# Shaping a nanobody against an ArsR-type helix-turn-helix protein

The target is an HTH arsR-type domain-containing protein, and the sequence shown may be just one domain of it. The site is a surface formed by helices, with both hydrophobic and charged side chains.

Target sequence: MSNAQDVLFKTLADPTRRAIFERLCRSGEQTVGALTAQAGISQPAVSKHLGVLKQAGLVRDRHEGRQTHYSAQPRALAPLLDWTGRMAGFWEKRFDDLENLLKRMDQ

Starting nanobody (VHH): EVQLVESGGGLVQAGGSLRLSCAASGSTSNILLVGWYRQAPGKQRVVVASILLNVLTGYSNSVKGRFTISRDNAKNTVYLQMNSLKPEDTAVYYCWLFTFDARSYWGQGTQVTVSS

In silico complex, binder last:
Amino acid sequence: MSNAQDVLFKTLADPTRRAIFERLCRSGEQTVGALTAQAGISQPAVSKHLGVLKQAGLVRDRHEGRQTHYSAQPRALAPLLDWTGRMAGFWEKRFDDLENLLKRMDQ
Amino acid sequence: EVQLVESGGGLVQAGGSLRLSCAASGSTSNILLVGWYRQAPGKQRVVVASILLNVLTGYSNSVKGRFTISRDNAKNTVYLQMNSLKPEDTAVYYCWLFTFDARSYWGQGTQVTVSS
Repeated sequence: MSNAQDVLFKTLADPTRRAIFERLCRSGEQTVGALTAQAGISQPAVSKHLGVLKQAGLVRDRHEGRQTHYSAQPRALAPLLDWTGRMAGFWEKRFDDLENLLKRMDQ
Repeated sequence: EVQLVESGGGLVQAGGSLRLSCAASGSTSNILLVGWYRQAPGKQRVVVASILLNVLTGYSNSVKGRFTISRDNAKNTVYLQMNSLKPEDTAVYYCWLFTFDARSYWGQGTQVTVSS
């Protein structure tokens, strides 16, 4: 994984992690507790997803007392947006190539 | 599966406006990218505007500042507001959706014709 685009795609391919990121984008800064209330998984699992998002640069944490707040960094998506824009410019017949590329990235 | 139904195309004079709509039905929770493409006669289909992860928008240089892509999540509908239309915007406009399970979905296209 030497490509920032690959890291972002793999980070956001998990539907639970993606939902957490999208919620932060829509709702603004949230505590781990608030995110857990709507996640359908345990708070340790939410915290693990937030750690992965933070490592990828997609979220930032902020400590206030004993609580940790997270906020989205949507501009960190720029490498993924750039990659998808280049791929989306292909002819329709080249979409099979895109699908095969994405399948290889899951390996 | 996802089905896409486009509407809003037509004939308009240069300088005018149109709003294209793309209604998505089916399972839409796994969307990576939605967008609008266009194909002018004798040309390749090219990207016009896109939304990544329901978060970031992108535009081709030829439409930046004139076109606006948006999405109404409650209606599962993607829009393309086209202002200050030019004859070179004449094309068939296609709605496109790409998912994290690597599937592409296209609408059948809607004709936009801009007369001078």

Residues are numbered sequentially along each chain, not by an antibody scheme. All structures, and all verdicts on whether a change helps or hurts binding, come from computation rather than measurement. Each candidate is built from and compared with the parent sequence, meaning the best design so far. The starting nanobody has no reliably modelled position on the target.

## 1. L32Q

With L32Q in the nanobody's CDR1, predicted binding is reduced. A hydrophobic side chain becomes a polar amide, but neither version docks convincingly, so no contact can explain the result. Leu32 stays.

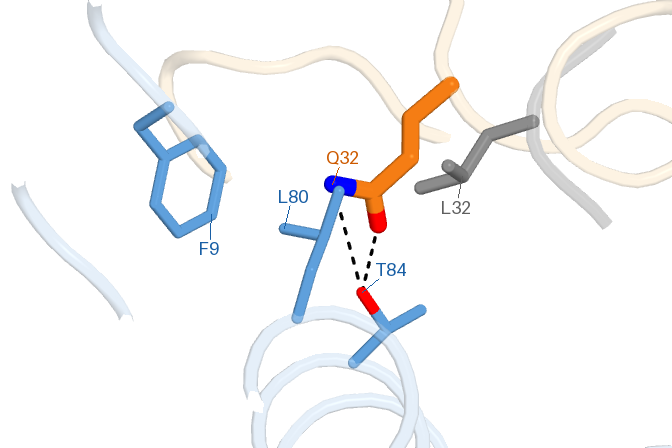
L32Q near target Phe9, Leu80 and Thr84, with the old side chain gray, the new one orange and target residues blue. Each close-up shows one of several predicted models, with close polar atoms joined by dashes; some don't hold up in repeat predictions, and the text doesn't count them.

## 2. F100W

F100W enlarges an aromatic ring in CDR3 and leaves predicted binding essentially unchanged. The placement is uncertain with either ring, so this says little about what the position needs. The parent sequence is kept.

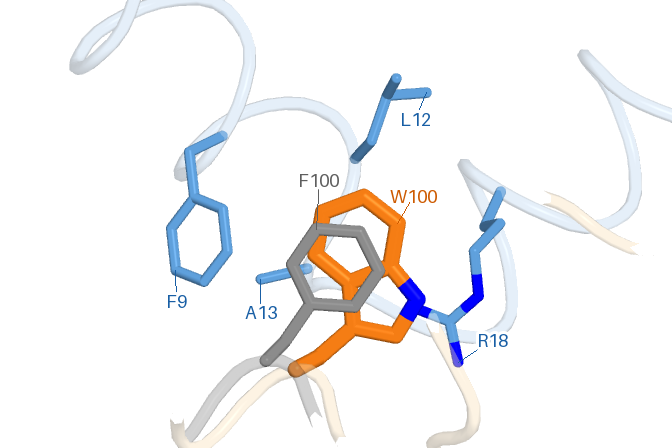
F100W with target Phe9, Leu12, Ala13 and Arg18.

## 3. A102K

A102K, also in CDR3, gives a better predicted binder. The nanobody now settles into a defined pose, with Lys102 against the target's Phe9. Lysine's long hydrocarbon stem can cover an aromatic ring while its charge stays in water, which may supply a foothold that alanine is too short to offer. This candidate becomes the parent sequence.

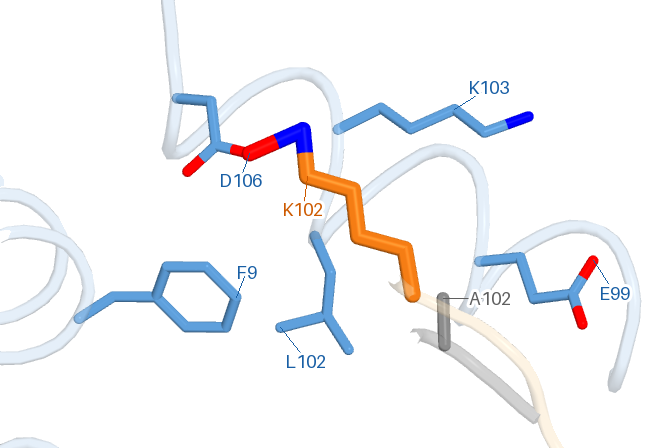
A102K with target Phe9, Glu99, Leu102, Lys103 and Asp106.

## 4. L53K and F98W

Combining L53K in CDR2 with F98W in CDR3 sharply reduces predicted binding, and the pose becomes unreliable. In the parent sequence, Leu53 rests on target Leu12 and Arg18, while Phe98 has no consistent partner. A lysine beside that leucine and arginine could bring both burial of charge and repulsion, though the bulkier Trp98 may also contribute. Both changes are dropped.

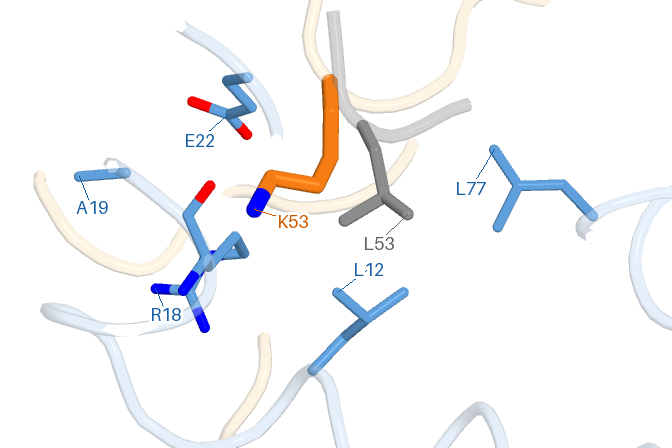
L53K with target Leu12, Arg18 and Glu22.

## 5. L53M and F100K

L53M together with F100K makes a far poorer predicted binder, again without a dependable pose. Methionine keeps position 53 hydrophobic, but lysine removes the Phe100 ring that lies across target Phe9, Leu12, Ala13 and Arg18. Putting a positive charge there is the likelier problem, although the pair cannot prove it. Neither change is kept.

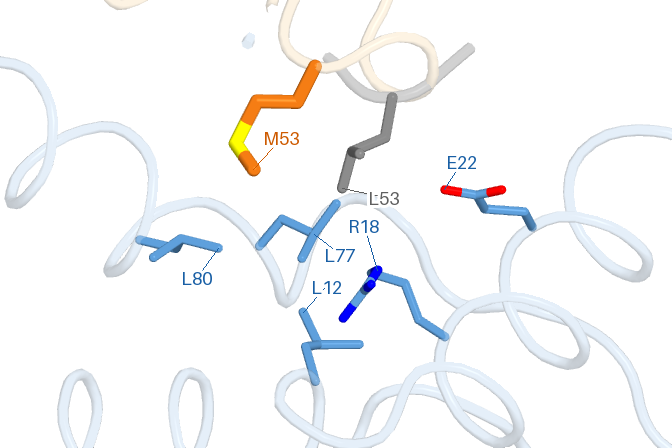
L53M with target Leu12, Arg18 and Glu22.

## 6. L53V

L53V alone improves predicted binding. Val53 meets the same target residues as leucine, Leu12 and Arg18, while the nanobody shifts position. A shorter, branched hydrophobic side chain may let the loop seat more comfortably. Val53 joins the parent sequence.

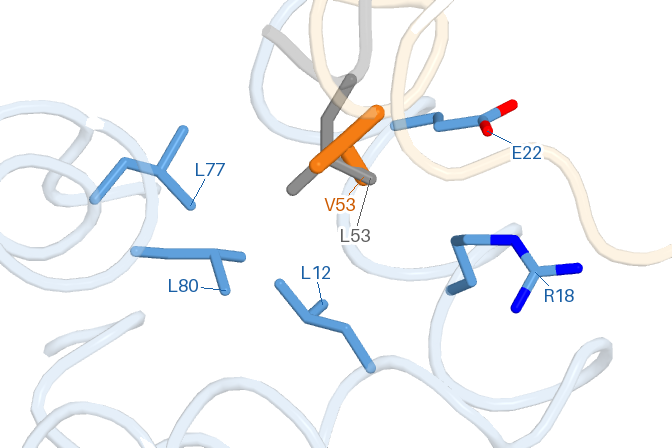
L53V with target Leu12, Arg18 and Glu22.

## 7. N54S and V55Y

The CDR2 pair N54S and V55Y is expected to hurt binding. Asn54 hydrogen-bonds to target Glu22 and makes a backbone hydrogen bond with Arg26, whereas Ser54 loses both and lies against Pro74. Val55 nestles against Glu22 and Cys25, but the larger Tyr55 only grazes Cys25 and Arg26.

As the pose moves, the nanobody's Gln44 reaches target Lys93, Leu52 reaches Leu77, and Val53 trades Leu12 for Glu22. These gains apparently fail to repay the lost bonds and close fit, and the candidate is set aside.

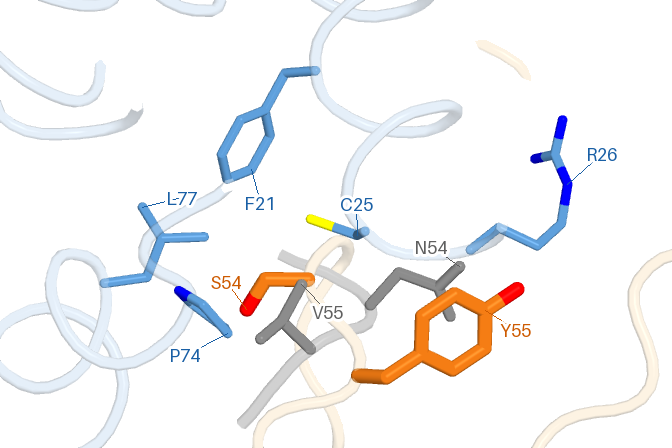
N54S and V55Y with target Phe21, Cys25, Arg26, Pro74 and Leu77.

## 8. L52M and V55D

Predicted binding falls steeply with L52M and V55D, both in CDR2, and no trustworthy pose remains. The parent's Leu52 sits against target Leu81, and its Val55 against Glu22 and Cys25. Aspartate would put a negative charge beside Glu22, a plausible cause, though the more flexible Met52 cannot be cleared. The parent sequence stands.

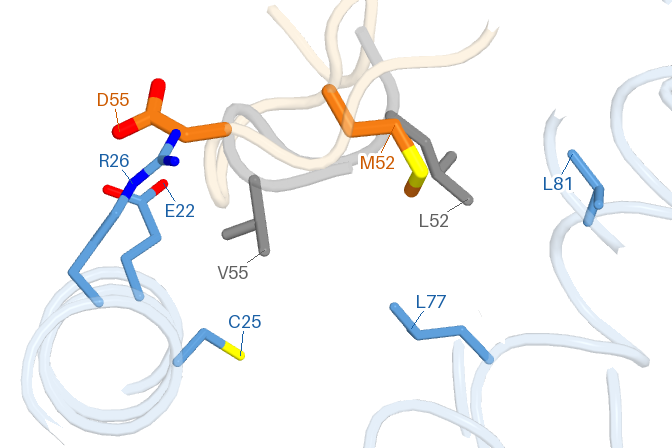
L52M and V55D with target Glu22, Cys25, Arg26, Leu77 and Leu81.

## 9. F100W

Made in the current parent sequence, F100W reduces predicted binding. Tryptophan touches the same target residues as phenylalanine: Phe9, Leu12, Ala13 and Arg18. The larger ring gains no partner and may fit less well, a cost that perhaps could not show while the pose was uncertain. Phe100 stays.

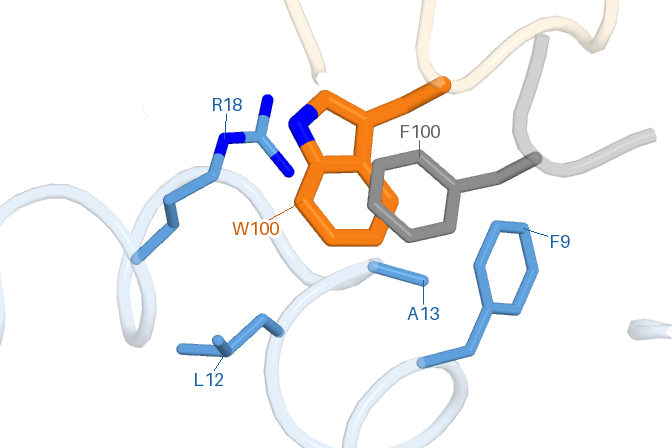
F100W with target Phe9, Leu12, Ala13 and Arg18.

## 10. N30R and V55A

N30R in CDR1 with V55A in CDR2 yields a much poorer predicted binder that no longer docks reliably. Asn30 only brushes target Ala13 and Arg18, so an arginine there could meet a like charge. Alanine, meanwhile, offers less surface than Val55 to Glu22 and Cys25. Either could be responsible, and both are discarded.

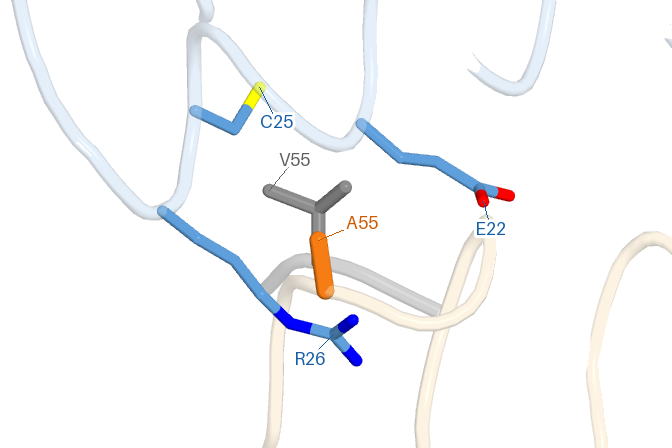
V55A with target Glu22, Cys25 and Arg26.

## 11. L32F and Y59D

Predicted binding is about the same with L32F in CDR1 and Y59D in CDR2. Phe32 keeps leucine's contacts with target Phe9 and Trp83 and adds Leu80, while neither residue at position 59 steadily engages the target. The pose shifts, parting the nanobody's Tyr37 from target Trp91 and Val53 from Arg18. Gains and losses may cancel, and the parent sequence is retained.

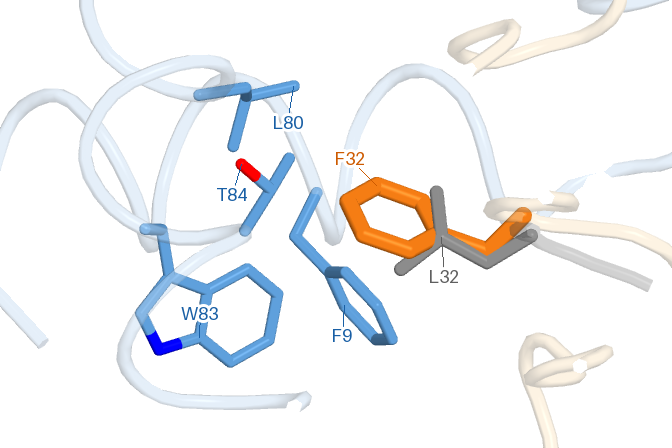
L32F with target Phe9, Leu80, Trp83 and Thr84.

## 12. I31T and G58A

I31T in CDR1 and G58A in CDR2 together improve predicted binding. Position 31 has no lasting target contact before or after, and Ala58 adds only a light touch on target Leu81. The contacts explain little here. A more polar residue at 31 or a stiffer backbone at 58 might help, and both changes are carried forward.

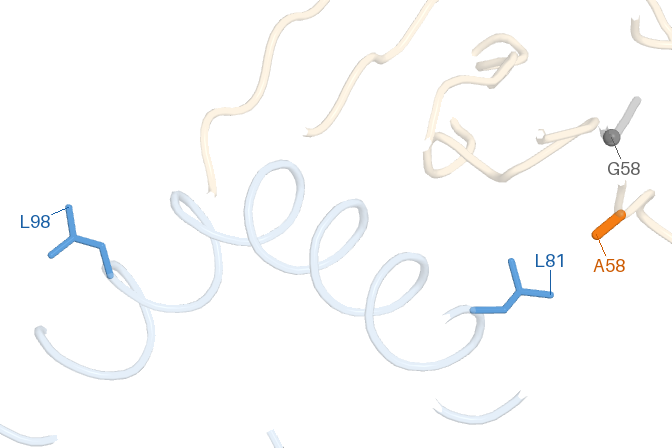
G58A with target Leu81 and Leu98.

## 13. F100S

F100S is expected to hurt binding greatly. Serine keeps only Ala13 from the target patch that the ring covers, giving up Phe9, Leu12 and Arg18. The nanobody shifts: Leu32 leaves target Trp83 and meets Leu12, Val53 gains Phe21, and Val55 gains Arg26. Since this change is made alone, it is good evidence that the ring anchors the modelled interface. The parent sequence keeps Phe100.

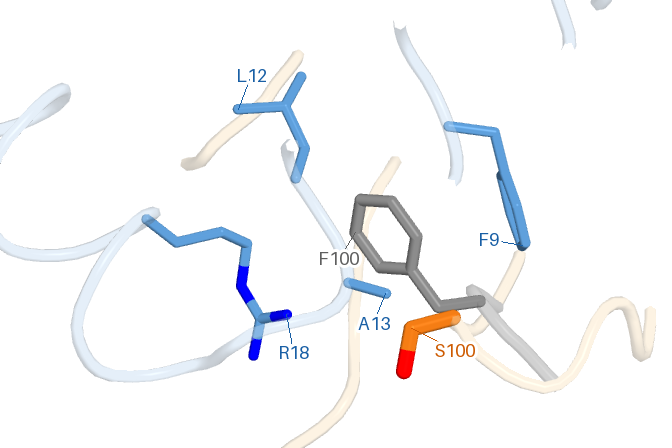
F100S with target Phe9, Leu12, Ala13 and Arg18.

## 14. N30H and S104G

With N30H in CDR1 and S104G in CDR3, predicted binding is greatly reduced. His30 skims only target Arg18, where asparagine also skims Ala13. Gly104 loses serine's contact with target Trp91, and the pose moves. Glycine may also loosen CDR3, but the two effects cannot be separated. Neither change is adopted.

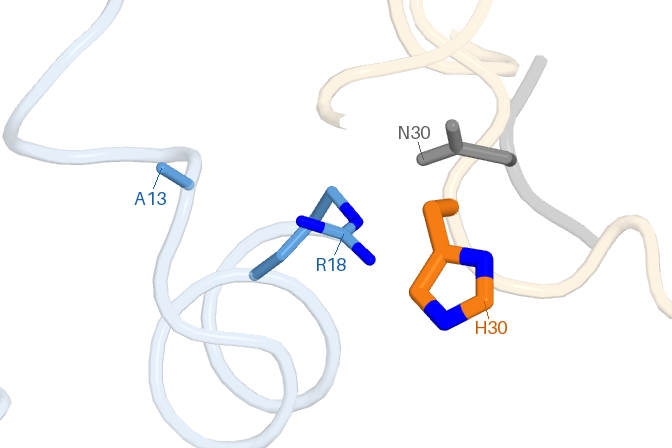
N30H with target Ala13 and Arg18.

## 15. V55K and S104M

Pairing V55K in CDR2 with S104M in CDR3 gives a far poorer predicted binder whose placement is uncertain. Lysine might seem a good partner for target Glu22, but it replaces a compact valine fitted against that residue and Cys25. Methionine may crowd target Trp91, which the small Ser104 already touches. The cause is unresolved, and the parent sequence remains.

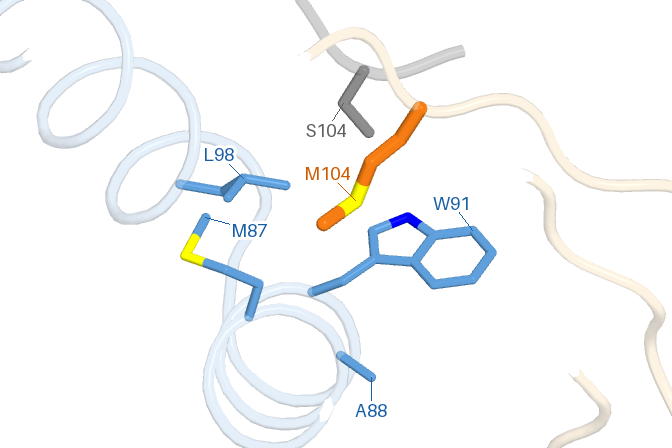
S104M with target Met87, Ala88, Trp91 and Leu98.

## 16. S29L

S29L in CDR1 reduces predicted binding. The backbone hydrogen bond to target Arg18 survives, so the contacts do not account for the loss. Leucine finds no packing partner and may simply leave a hydrophobic group exposed. Ser29 is kept.

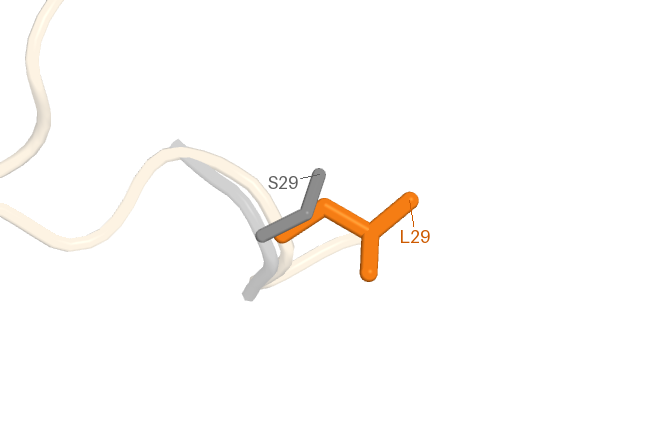
S29L, with no target residue close enough to be drawn.

## 17. L33I and T99D

Predicted binding improves with L33I in CDR1 and T99D in CDR3. Ile33 rests on target Thr84 as leucine does, and position 99 has no stable target contact in either form. Elsewhere, the nanobody's Leu52 loses touch with target Leu80. The gain is not evident from these contacts and may reflect better loop shape. Both changes enter the parent sequence.

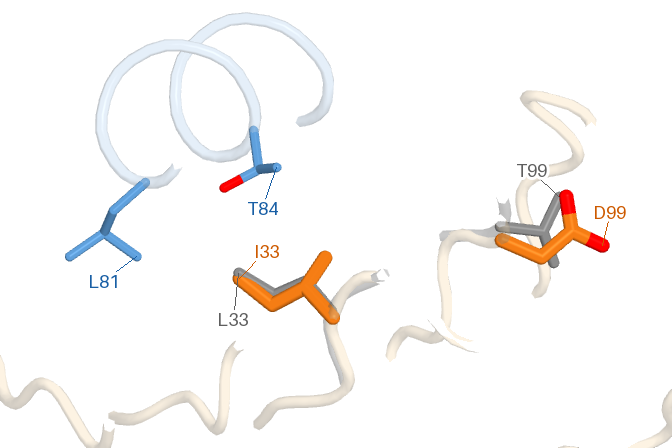
L33I and T99D with target Leu81 and Thr84.

## The resulting design

The best design carries I31T, L33I, L53V, G58A, T99D and A102K. It is a far better predicted binder than the starting nanobody, and its interface is modelled with confidence.

Final sequence: EVQLVESGGGLVQAGGSLRLSCAASGSTSNTLIVGWYRQAPGKQRVVVASILVNVLTAYSNSVKGRFTISRDNAKNTVYLQMNSLKPEDTAVYYCWLFDFDKRSYWGQGTQVTVSS

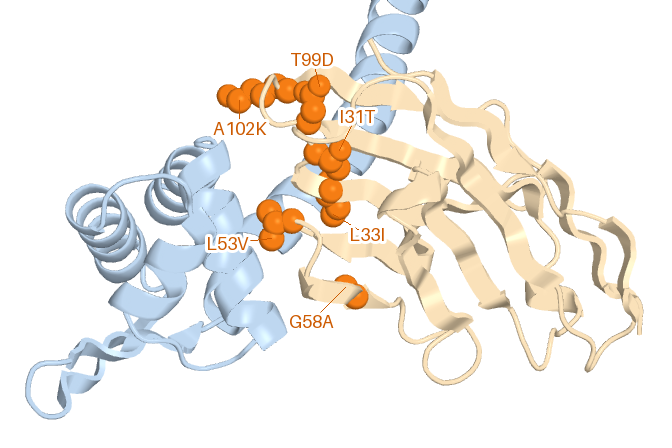
The final complex, with the target pale blue, the nanobody pale orange and side chains that differ from the start as orange spheres.

## What this target wants from a binder

The predictions favor a hydrophobic face edged with hydrogen bonds. The clearest requirement is the nanobody's Phe100 over target Phe9, Leu12, Ala13 and Arg18, where serine appears too small and tryptophan too large. Beside it, the long side chain of Lys102 lies on Phe9 and Trp83.

Hydrophobic and aromatic side chains cover the neighboring helical surface. The nanobody's Leu32 meets target Phe9, Leu80 and Thr84, and Phe98 meets Trp83 and Met87. Ile33, Trp96 and framework Tyr37 share Thr84 and Ala88, while Leu52 and Leu56 cover Leu77, with Leu52 also reaching Leu81. Several of these positions are never varied alone, so their ideal side chains remain open.

At the polar edge, the predictions favor keeping the nanobody's Ser29, with its backbone hydrogen bond to target Arg18, and Asn54, which bonds to Glu22 and Arg26. Compact valines suit CDR2. Val53 is preferred to leucine, although it is not among the final design's contacts, and Val55 fits against target Glu22 and Cys25. Every candidate that replaces Val55 fares worse, though always alongside a second change.

The predictions argue against losing the Phe100 ring, making position 32 polar and adding bulk that finds no partner. More tentatively, they disfavor charges at positions 30, 53, 55 and 100, and replacing Ser104.